Researcher: The target is a DUF2835 domain-containing protein from Oceanospirillaceae: MMQRIIVDLNISSDEYLRYYQGDARTVLAYSTDGRKVRFPAGVLQRVVTRDGVRGRFAILFNQQGKFEGIERVG

The starting antibody Fv, numbered sequentially along each chain, is: VH: QVQLVQSGAEVKKPGASVKVSCKASGYTFTSYIMEWVRQAPRQGLEWMGEIAPYSGQKRLNQKFKDRVTMTRDTSTSTVYMELSSLRSEDTAVYYCARLSIISLDRYWGQGTLVTVSS VL: DIVMTQTPLSLSVTPGQPASISCRSSQSLLDENGYQALYWYLHKPGQPPQLLIYEASNRASGVPDRFSGSGSGTDFTLKISRVEAEDVGVYYCMQDLSVSDTFGGGTKVEIK

Folding the sequences together gives this model.
Amino acid sequence: MMQRIIVDLNISSDEYLRYYQGDARTVLAYSTDGRKVRFPAGVLQRVVTRDGVRGRFAILFNQQGKFEGIERVG
Amino acid sequence: QVQLVQSGAEVKKPGASVKVSCKASGYTFTSYIMEWVRQAPRQGLEWMGEIAPYSGQKRLNQKFKDRVTMTRDTSTSTVYMELSSLRSEDTAVYYCARLSIISLDRYWGQGTLVTVSS
Amino acid sequence: DIVMTQTPLSLSVTPGQPASISCRSSQSLLDENGYQALYWYLHKPGQPPQLLIYEASNRASGVPDRFSGSGSGTDFTLKISRVEAEDVGVYYCMQDLSVSDTFGGGTKVEIK
């Protein structure tokens, strides 16, 4: 069974470039229901725009808590 | 240049409240988490909580949740921490710290000394 | 809350000699994606805390390579290969795995 956790992200282009230059491994996010969530920073490429990563996203995890995917929902 | 400038030192009596401000500049205020950490004399660092300025979401240390209020004003790029029902044990330097959710670095304010004495 | 226990409480080190600081957590700091939620800070008198190590073993930007972090799960170590006068201060480990961040009690490092 896959878990779906909703987060709001507001990552600037400058902060995203720091990841792209190889320093970042994870993103630390907070769900709309108050949980702390970590997921691989590389997945931000699926949702990045020229303004960075901004909006509401669903983070998908399996039963073991492993990351499965990211989708824009807002 | 990233700067976090905190309000000045305060002296309070037991039972009073204190509100410490932290004004941010030199970066996109709403893209980073703001945390509050304190250090009492001859003691270690103690995390008090954090606020996400983008959403206004807060996470508070259970030890303080009935006495601490954290707010932000995005128009002035300022966060506030208010601690009520002060005790002598609350005498400490209170720091705000900006957390990058990607690099996990923290940038710290200069600290605000709050002294609680009868 | 996750309890963080540091040893020793203080260290007096001859300049140029190594130092080693241990941190133990009350539960594993390994997250479900294999990342260690463990950090090391140096707090010098009159300055804000300075990040040294993030995710157990990665040096923060601008931190000299004489600082290294190691360990996993519940047991972590900060090593300073050659202590210098500028390294004096109180060292803290910190975890951010749980909903409340917690710090260790600190290790004071002095030059003898």
């Amino acid at each position: 069974m896959m878990q779906r956790i909703i987060v709001d992200l507001n990552i600037s282009s400058d902060e995203y470039l720091r990841y792209y230059q190889g320093d970042a491994r994870t993103v630390l996010a907070y769900s709309t229901d108050g949980r702390k969530v970590r997921f691989p920073a590389g997945v931000l490429q699926r949702v990045v725009t020229r303004d960075g990563v901004r909006g509401r996203f669903a983070i998908l995890f399996n039963q073991q808590g492993k990351f499965e995917g990211i989708e824009r929902v807002g | 240049q990233v700067q976090l400038v905190q309000s000045g030192a305060e002296v309070k009596k037991p039972g009073a409240s204190v509100k410490v401000s932290c004004k941010a500049s030199g970066y996109t205020f709403t893209s980073y988490i703001m945390e509050w950490v304190r250090q009492a004399p001859r003691q270690g660092l103690e995390w008090m909580g954090e606020i996400a300025p983008y959403s206004g979401q807060k996470r508070l240390n259970q030890k303080f949740k009935d006495r601490v209020t954290m707010t932000r004003d995005t128009s002035t790029s300022t966060v506030y921490m208010e601690l009520s029902s002060l005790r002598s044990e609350d005498t400490a330097v209170y720091y705000c710290a900006r957390l990058s959710i990607i690099s996990l670095d923290r940038y710290w304010g200069q600290g605000t000394l709050v002294t609680v004495s009868s | 809350d996750i309890v963080m226990t540091q040893t020793p409480l203080s260290l007096s080190v001859t300049p140029g000699q190594p130092a080693s600081i241990s941190c133990r957590s009350s539960q594993s700091l390994l997250d479900e994606n294999g990342y260690q939620a463990l950090y090391w800070y140096l707090h010098k008198p009159g300055q804000p805390p300075q990040l040294l190590i993030y995710e157990a073993s990665n040096r923060a930007s601008g931190v000299p390579d004489r600082f290294s972090g190691s360990g996993s799960g519940t047991d972590f170590t900060l090593k300073i290969s050659r202590v210098e006068a500028e390294d004096v201060g109180v060292y803290y480990c910190m975890q951010d795995l749980s909903v409340s961040d917690t710090f260790g009690g600190g290790t004071k490092v002095e030059i003898k």

Modeller: Every structure and outcome here comes from computed predictions, not from measurements.

Researcher: What does heavy R59Y, in CDR-H2, do?

Modeller: It is predicted to leave binding about the same. Arginine lies against target Tyr30 and Lys36, and tyrosine against Tyr30 and Gly34, apparently an even trade. The starting design remains the template, the best design so far, on which each round builds.

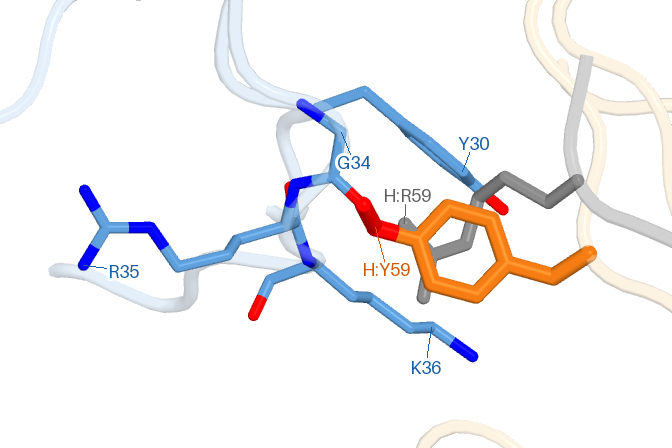
Heavy R59Y, with the old side chain gray, the new one orange, and target Tyr30, Gly34 and Lys36 blue. The close-ups each come from a single predicted structure, whose polar contacts are dashed; a bond that most other predictions lack is treated as absent in the text.

Researcher: What about heavy T28Q and Y32F in CDR-H1, with A52L in CDR-H2?

Modeller: Together they are predicted to boost binding, and all three enter the template. Heavy Thr28 and Ala52 have no stable contacts, whereas Gln28 hydrogen-bonds to target Arg54 and Leu52 reaches target Tyr30. Heavy Phe32 rests on target Glu15 as the tyrosine does, while light Asn33 loses its bond to target Arg38's backbone. Longer side chains bridging gaps may explain the gain, but no single replacement can take the credit.

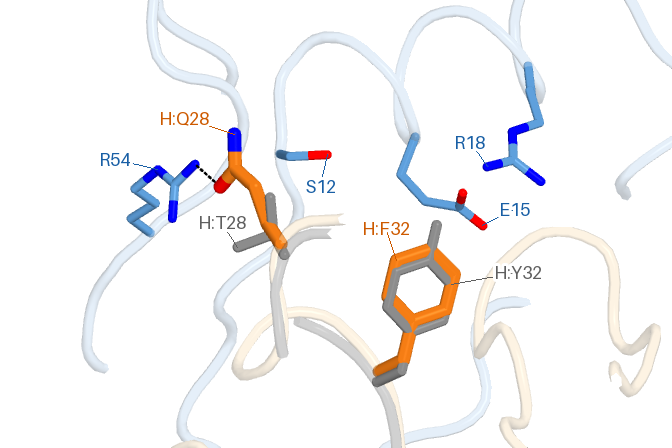
Heavy Y32F and T28Q with target Ser12, Glu15, Arg18 and Arg54.

Researcher: And heavy Y54F, in CDR-H2?

Modeller: That is predicted to be tolerated, leaving the template as it is. Either ring packs against target Asp8 and Asn10, so the hydroxyl seems dispensable.

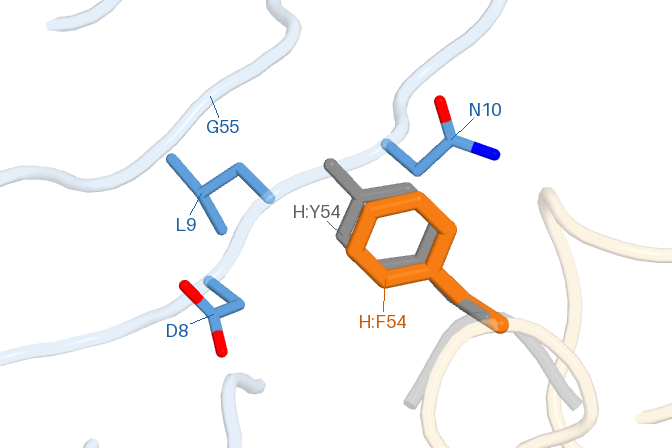
Heavy Y54F beside target Asp8 and Asn10.

Researcher: Suppose heavy R59L comes with L99I and I101F in CDR-H3.

Modeller: The predicted effect is neutral, so none is kept. Heavy Leu59 gives up arginine's hydrogen bond to target Gly34's backbone, but packs against Tyr30, Gly34 and Lys36. Heavy Ile99 loses a glancing contact with target Leu28. Heavy Phe101 still touches target Ile11 and, though no longer packed against Leu28, keeps the backbone-to-backbone bond with it. Such a bond needs no particular side chain, which may explain the tolerance.

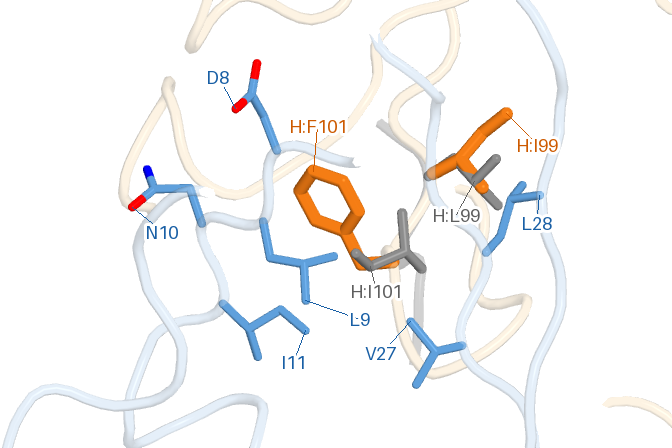
Heavy I101F and L99I with target Ile11, Val27 and Leu28.

Researcher: How does heavy Y54R fare?

Modeller: It is predicted to diminish binding and is dropped. The arginine touches and hydrogen-bonds to target Asn10 but lacks tyrosine's contact with Asp8, and heavy Gln57 loses its bond to target Ser31's backbone. Since phenylalanine is tolerated, a flat ring probably suits this spot better than a flexible, charged chain.

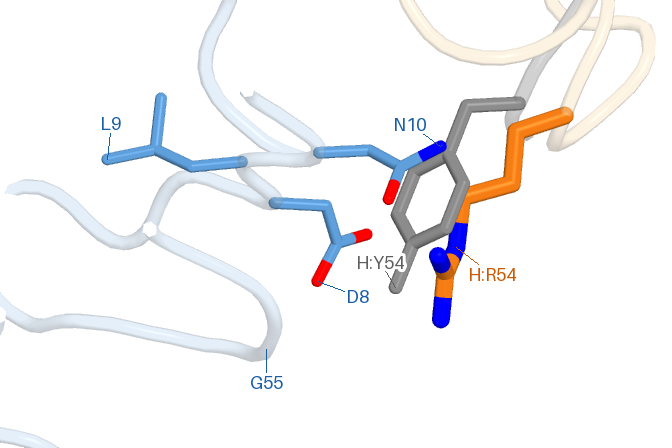
Heavy Y54R beside target Asp8 and Asn10.

Researcher: What happens with heavy S31D and L52D, plus light L97N in CDR-L3?

Modeller: This set is predicted to be damaging, and the template stands. In CDR-H1, Asp31 trades serine's bond to target Asn10's backbone for a salt bridge with target Arg54. Meanwhile heavy Gln28 loses its bond to that arginine, heavy Thr30 loses one to target Asn10, and heavy Tyr54 leaves target Asp8. Heavy Asp52 forfeits leucine's packing on target Tyr30, and light Asn97 loses faint contacts with target Lys36 and Arg38, although light Asn33 regains its backbone bond. The new salt bridge seems not to repay the losses, but the blame cannot be divided.

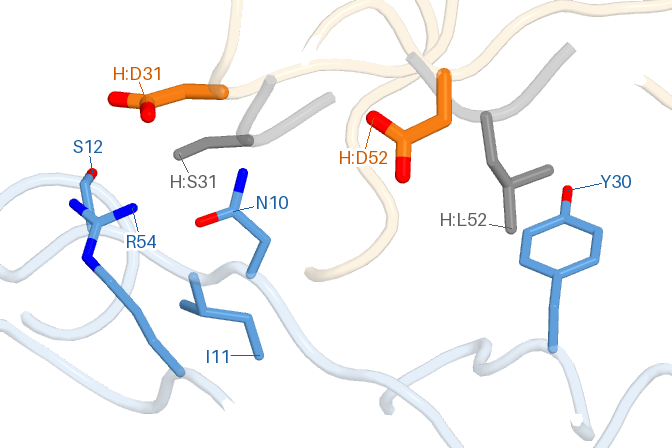
Heavy S31D and L52D with target Asn10, Tyr30 and Arg54.

Researcher: What does heavy R59Y do on the current template?

Modeller: Here it is predicted to be advantageous, and it is carried forward. Arginine touches target Tyr30 and bonds to Gly34's backbone, while tyrosine packs against both. Light Asn33 recovers its bond to target Arg38, though heavy Tyr54 loses target Asp8 and heavy Gln57 its bond to target Ser31. Heavy Leu52, absent in the first round, also meets target Tyr30, so the two side chains may now form a better hydrophobic patch around it.

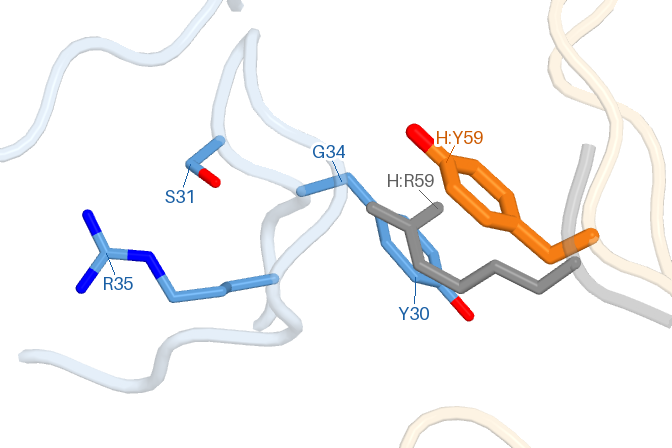
Heavy R59Y with target Tyr30, Ser31 and Gly34.

Researcher: And heavy Y54F on that background?

Modeller: Predicted binding holds steady, and tyrosine stays. Both rings now contact just target Asn10, again suggesting little role for the hydroxyl.

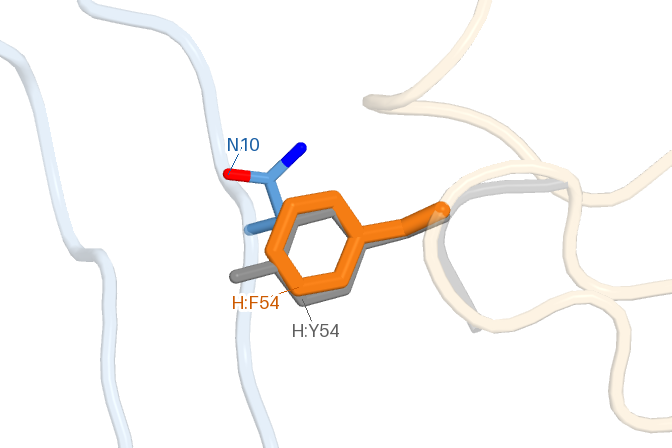
Heavy Y54F beside target Asn10.

Researcher: What about light S100P, in CDR-L3?

Modeller: It is predicted to be tolerated, but is not adopted. Neither residue has a lasting target contact. Proline restricts the backbone, which may be why nearby light Ser98 loses its backbone bond to target Lys36. Heavy Ile101 also stops packing against target Leu28, with no evident net cost.

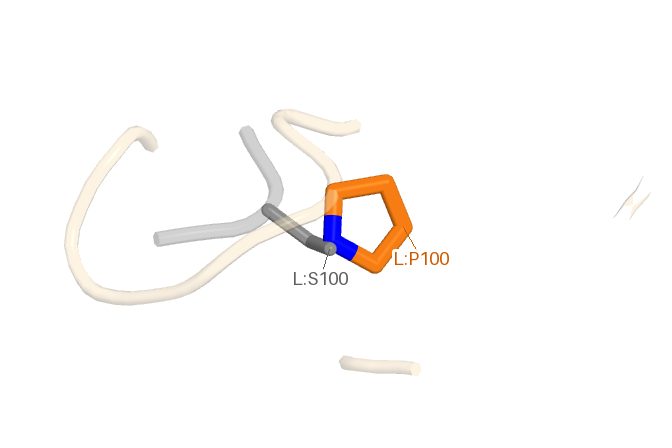
Light S100P, with no target residue close enough to draw.

Researcher: Now combine heavy Y54F, light S100P and, in CDR-L1, light D31H.

Modeller: No real change in binding is predicted, so the template stays. Light His31 lies against target Arg38 as aspartate does, suggesting that this contact can do without a negative charge. Heavy Phe54 keeps target Asn10, light Pro100 stays clear of the target, and light Ser98 again loses its bond.

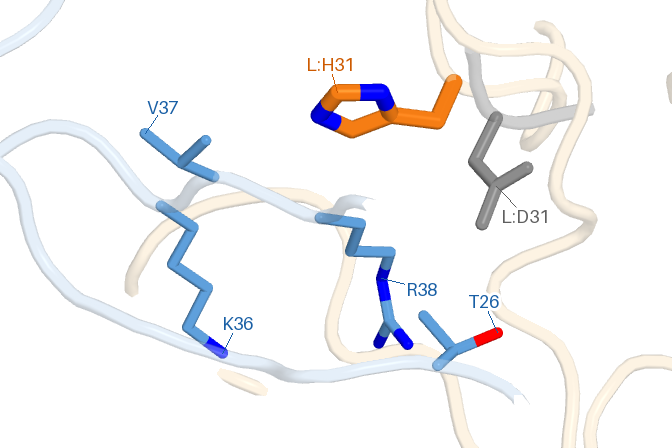
Light D31H with target Thr26, Lys36 and Arg38.

Researcher: How about light N33M, also in CDR-L1?

Modeller: The replacement is predicted to be neutral and is left out. Methionine exchanges asparagine's bond to target Arg38's backbone for packing against Arg38 and Phe61, and light Glu32 gains a salt bridge with target Arg35. The gains and the loss appear to balance.

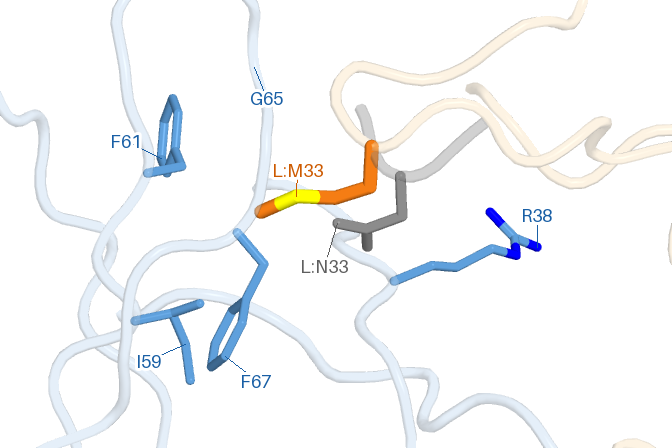
Light N33M with target Arg38 and Phe61, the old binder laid onto the new pose.

Researcher: What comes of heavy S31L and I102S with light V99G?

Modeller: They are predicted to diminish binding severely and are discarded. In the template, heavy Ser31 bonds to target Asn10's backbone, heavy Ile102 in CDR-H3 sits against target Ile11, Glu15 and Ala24, and light Val99 in CDR-L3 grazes target Tyr30, Gly34 and Lys36. The variant cannot be placed reliably on the target, so its contacts are unknown. Losing isoleucine's hydrophobic bulk is a plausible cause, but this round does not isolate it.

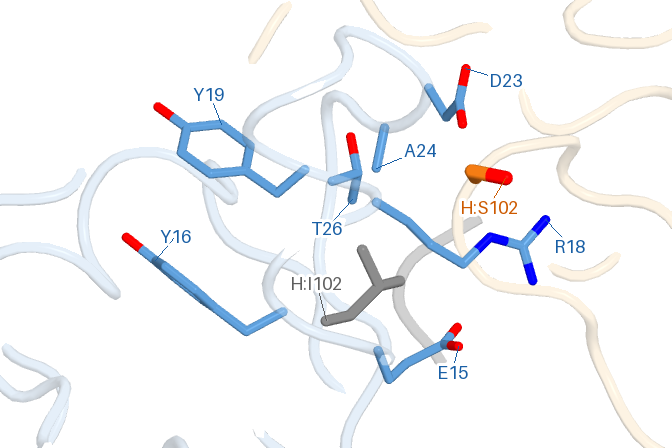
Heavy I102S with target Glu15, Tyr19 and Ala24, the variant laid onto the earlier design's pose.

Researcher: And heavy I102V alone?

Modeller: Valine is predicted to be tolerated, though isoleucine stays. The shorter side chain keeps target Ile11 but no longer reaches Glu15 or Ala24. A branched hydrophobic contact with Ile11 may be enough here.

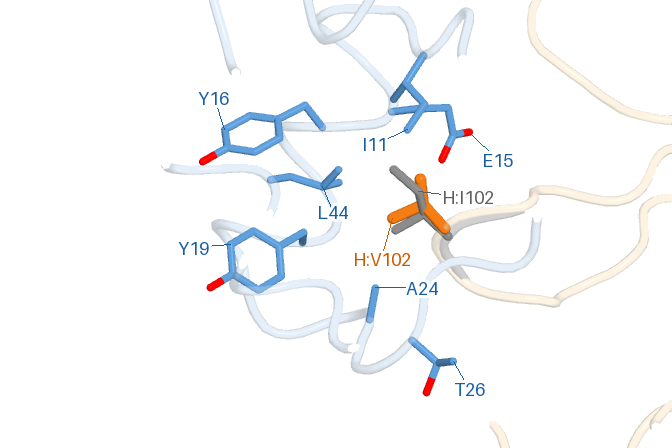
Heavy I102V with target Ile11, Glu15 and Ala24.

Researcher: What does light L97Y do?

Modeller: It makes little difference to predicted binding and is not kept. Like leucine, tyrosine only skims target Lys36 and Arg38, so its extra bulk seems to go unused. Elsewhere, light Glu32 picks up a contact with target Gly65.

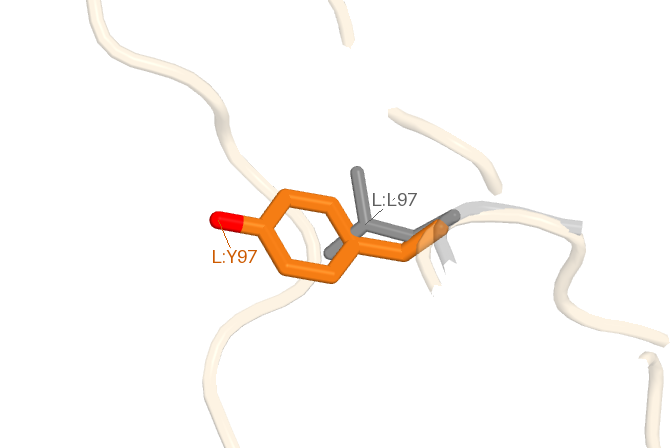
Light L97Y, with no target residue near enough to show.

Researcher: Suppose heavy Y54F and light D31H come with heavy D105T, in CDR-H3.

Modeller: That combination is predicted to be damaging and is set aside. Heavy Phe54 and light His31 preserve the contacts with target Asn10 and Arg38, respectively, but uncharged heavy Thr105 loses aspartate's salt bridge with target Arg18. The other two replacements are tolerated alongside light S100P, making D105T the likeliest cause, although it is not tested alone.

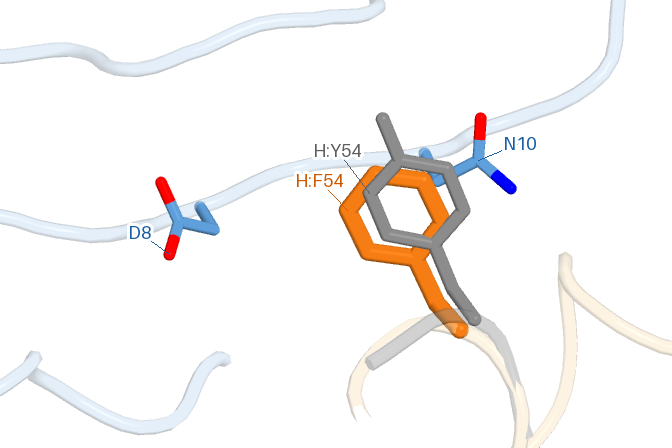
Heavy Y54F with target Asp8 and Asn10.

Researcher: What about light Q36S, in CDR-L1?

Modeller: It is predicted to boost binding and joins the template. Neither glutamine nor serine steadily touches the target. Heavy Ser31 gains a bond to target Ser12's backbone, while light Asn33 loses its bond to target Arg38 and light Tyr35 its packing against target Thr26. These contacts do not clearly explain the gain.

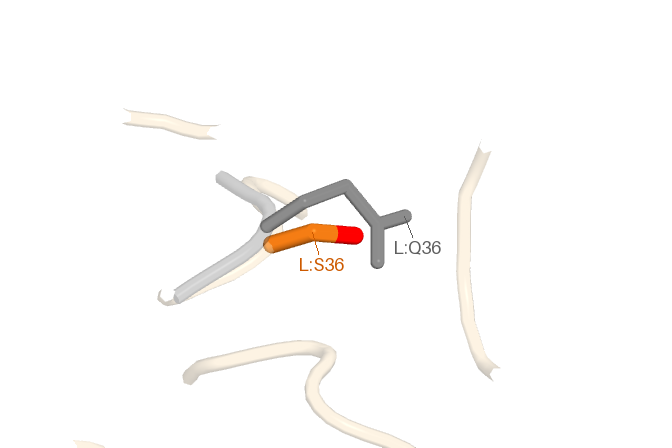
Light Q36S, with no target residue within drawing range.

Researcher: Which design is best overall?

Modeller: The one carrying heavy T28Q, Y32F, A52L and R59Y with light Q36S. Its interface is modelled with confidence, and it is predicted to bind far better than the start: VH: QVQLVQSGAEVKKPGASVKVSCKASGYQFTSFIMEWVRQAPRQGLEWMGEILPYSGQKYLNQKFKDRVTMTRDTSTSTVYMELSSLRSEDTAVYYCARLSIISLDRYWGQGTLVTVSS VL: DIVMTQTPLSLSVTPGQPASISCRSSQSLLDENGYSALYWYLHKPGQPPQLLIYEASNRASGVPDRFSGSGSGTDFTLKISRVEAEDVGVYYCMQDLSVSDTFGGGTKVEIK

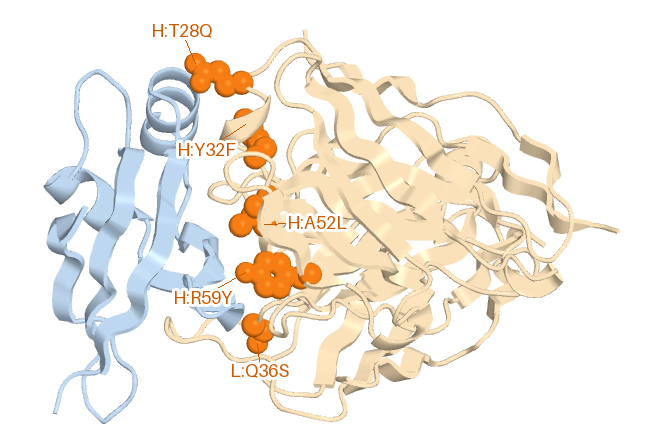
The final complex, with the target pale blue, the binder pale orange and side chains that differ from the start as orange spheres.

Researcher: What does this target want from a binder?

Modeller: The predictions favor hydrophobic side chains at heavy 101, 102 and 104 against target Ile11, Tyr19 and Leu28, with heavy 101 pairing its backbone with Leu28. Around target Tyr30, they favor leucine at heavy 52 and, in that setting, tyrosine at heavy 59, alongside heavy Ile33 and Glu50. Target Asn10 takes an aromatic ring at heavy 54 and hydrogen bonds from heavy Thr30 and Ser31, while heavy Gln28 reaches target Arg54. Acidic light Asp31, Glu55, Asp96 and Asp101 meet the target's basic Arg25, Lys36 and Arg38, and serine is preferred to glutamine at light 36, just off the interface.

The predictions argue against arginine at heavy 54. Less certainly, because these replacements come in groups, they disfavor aspartate at heavy 52, aspartate or leucine at heavy 31, serine at heavy 102 and removal of the charge at heavy 105.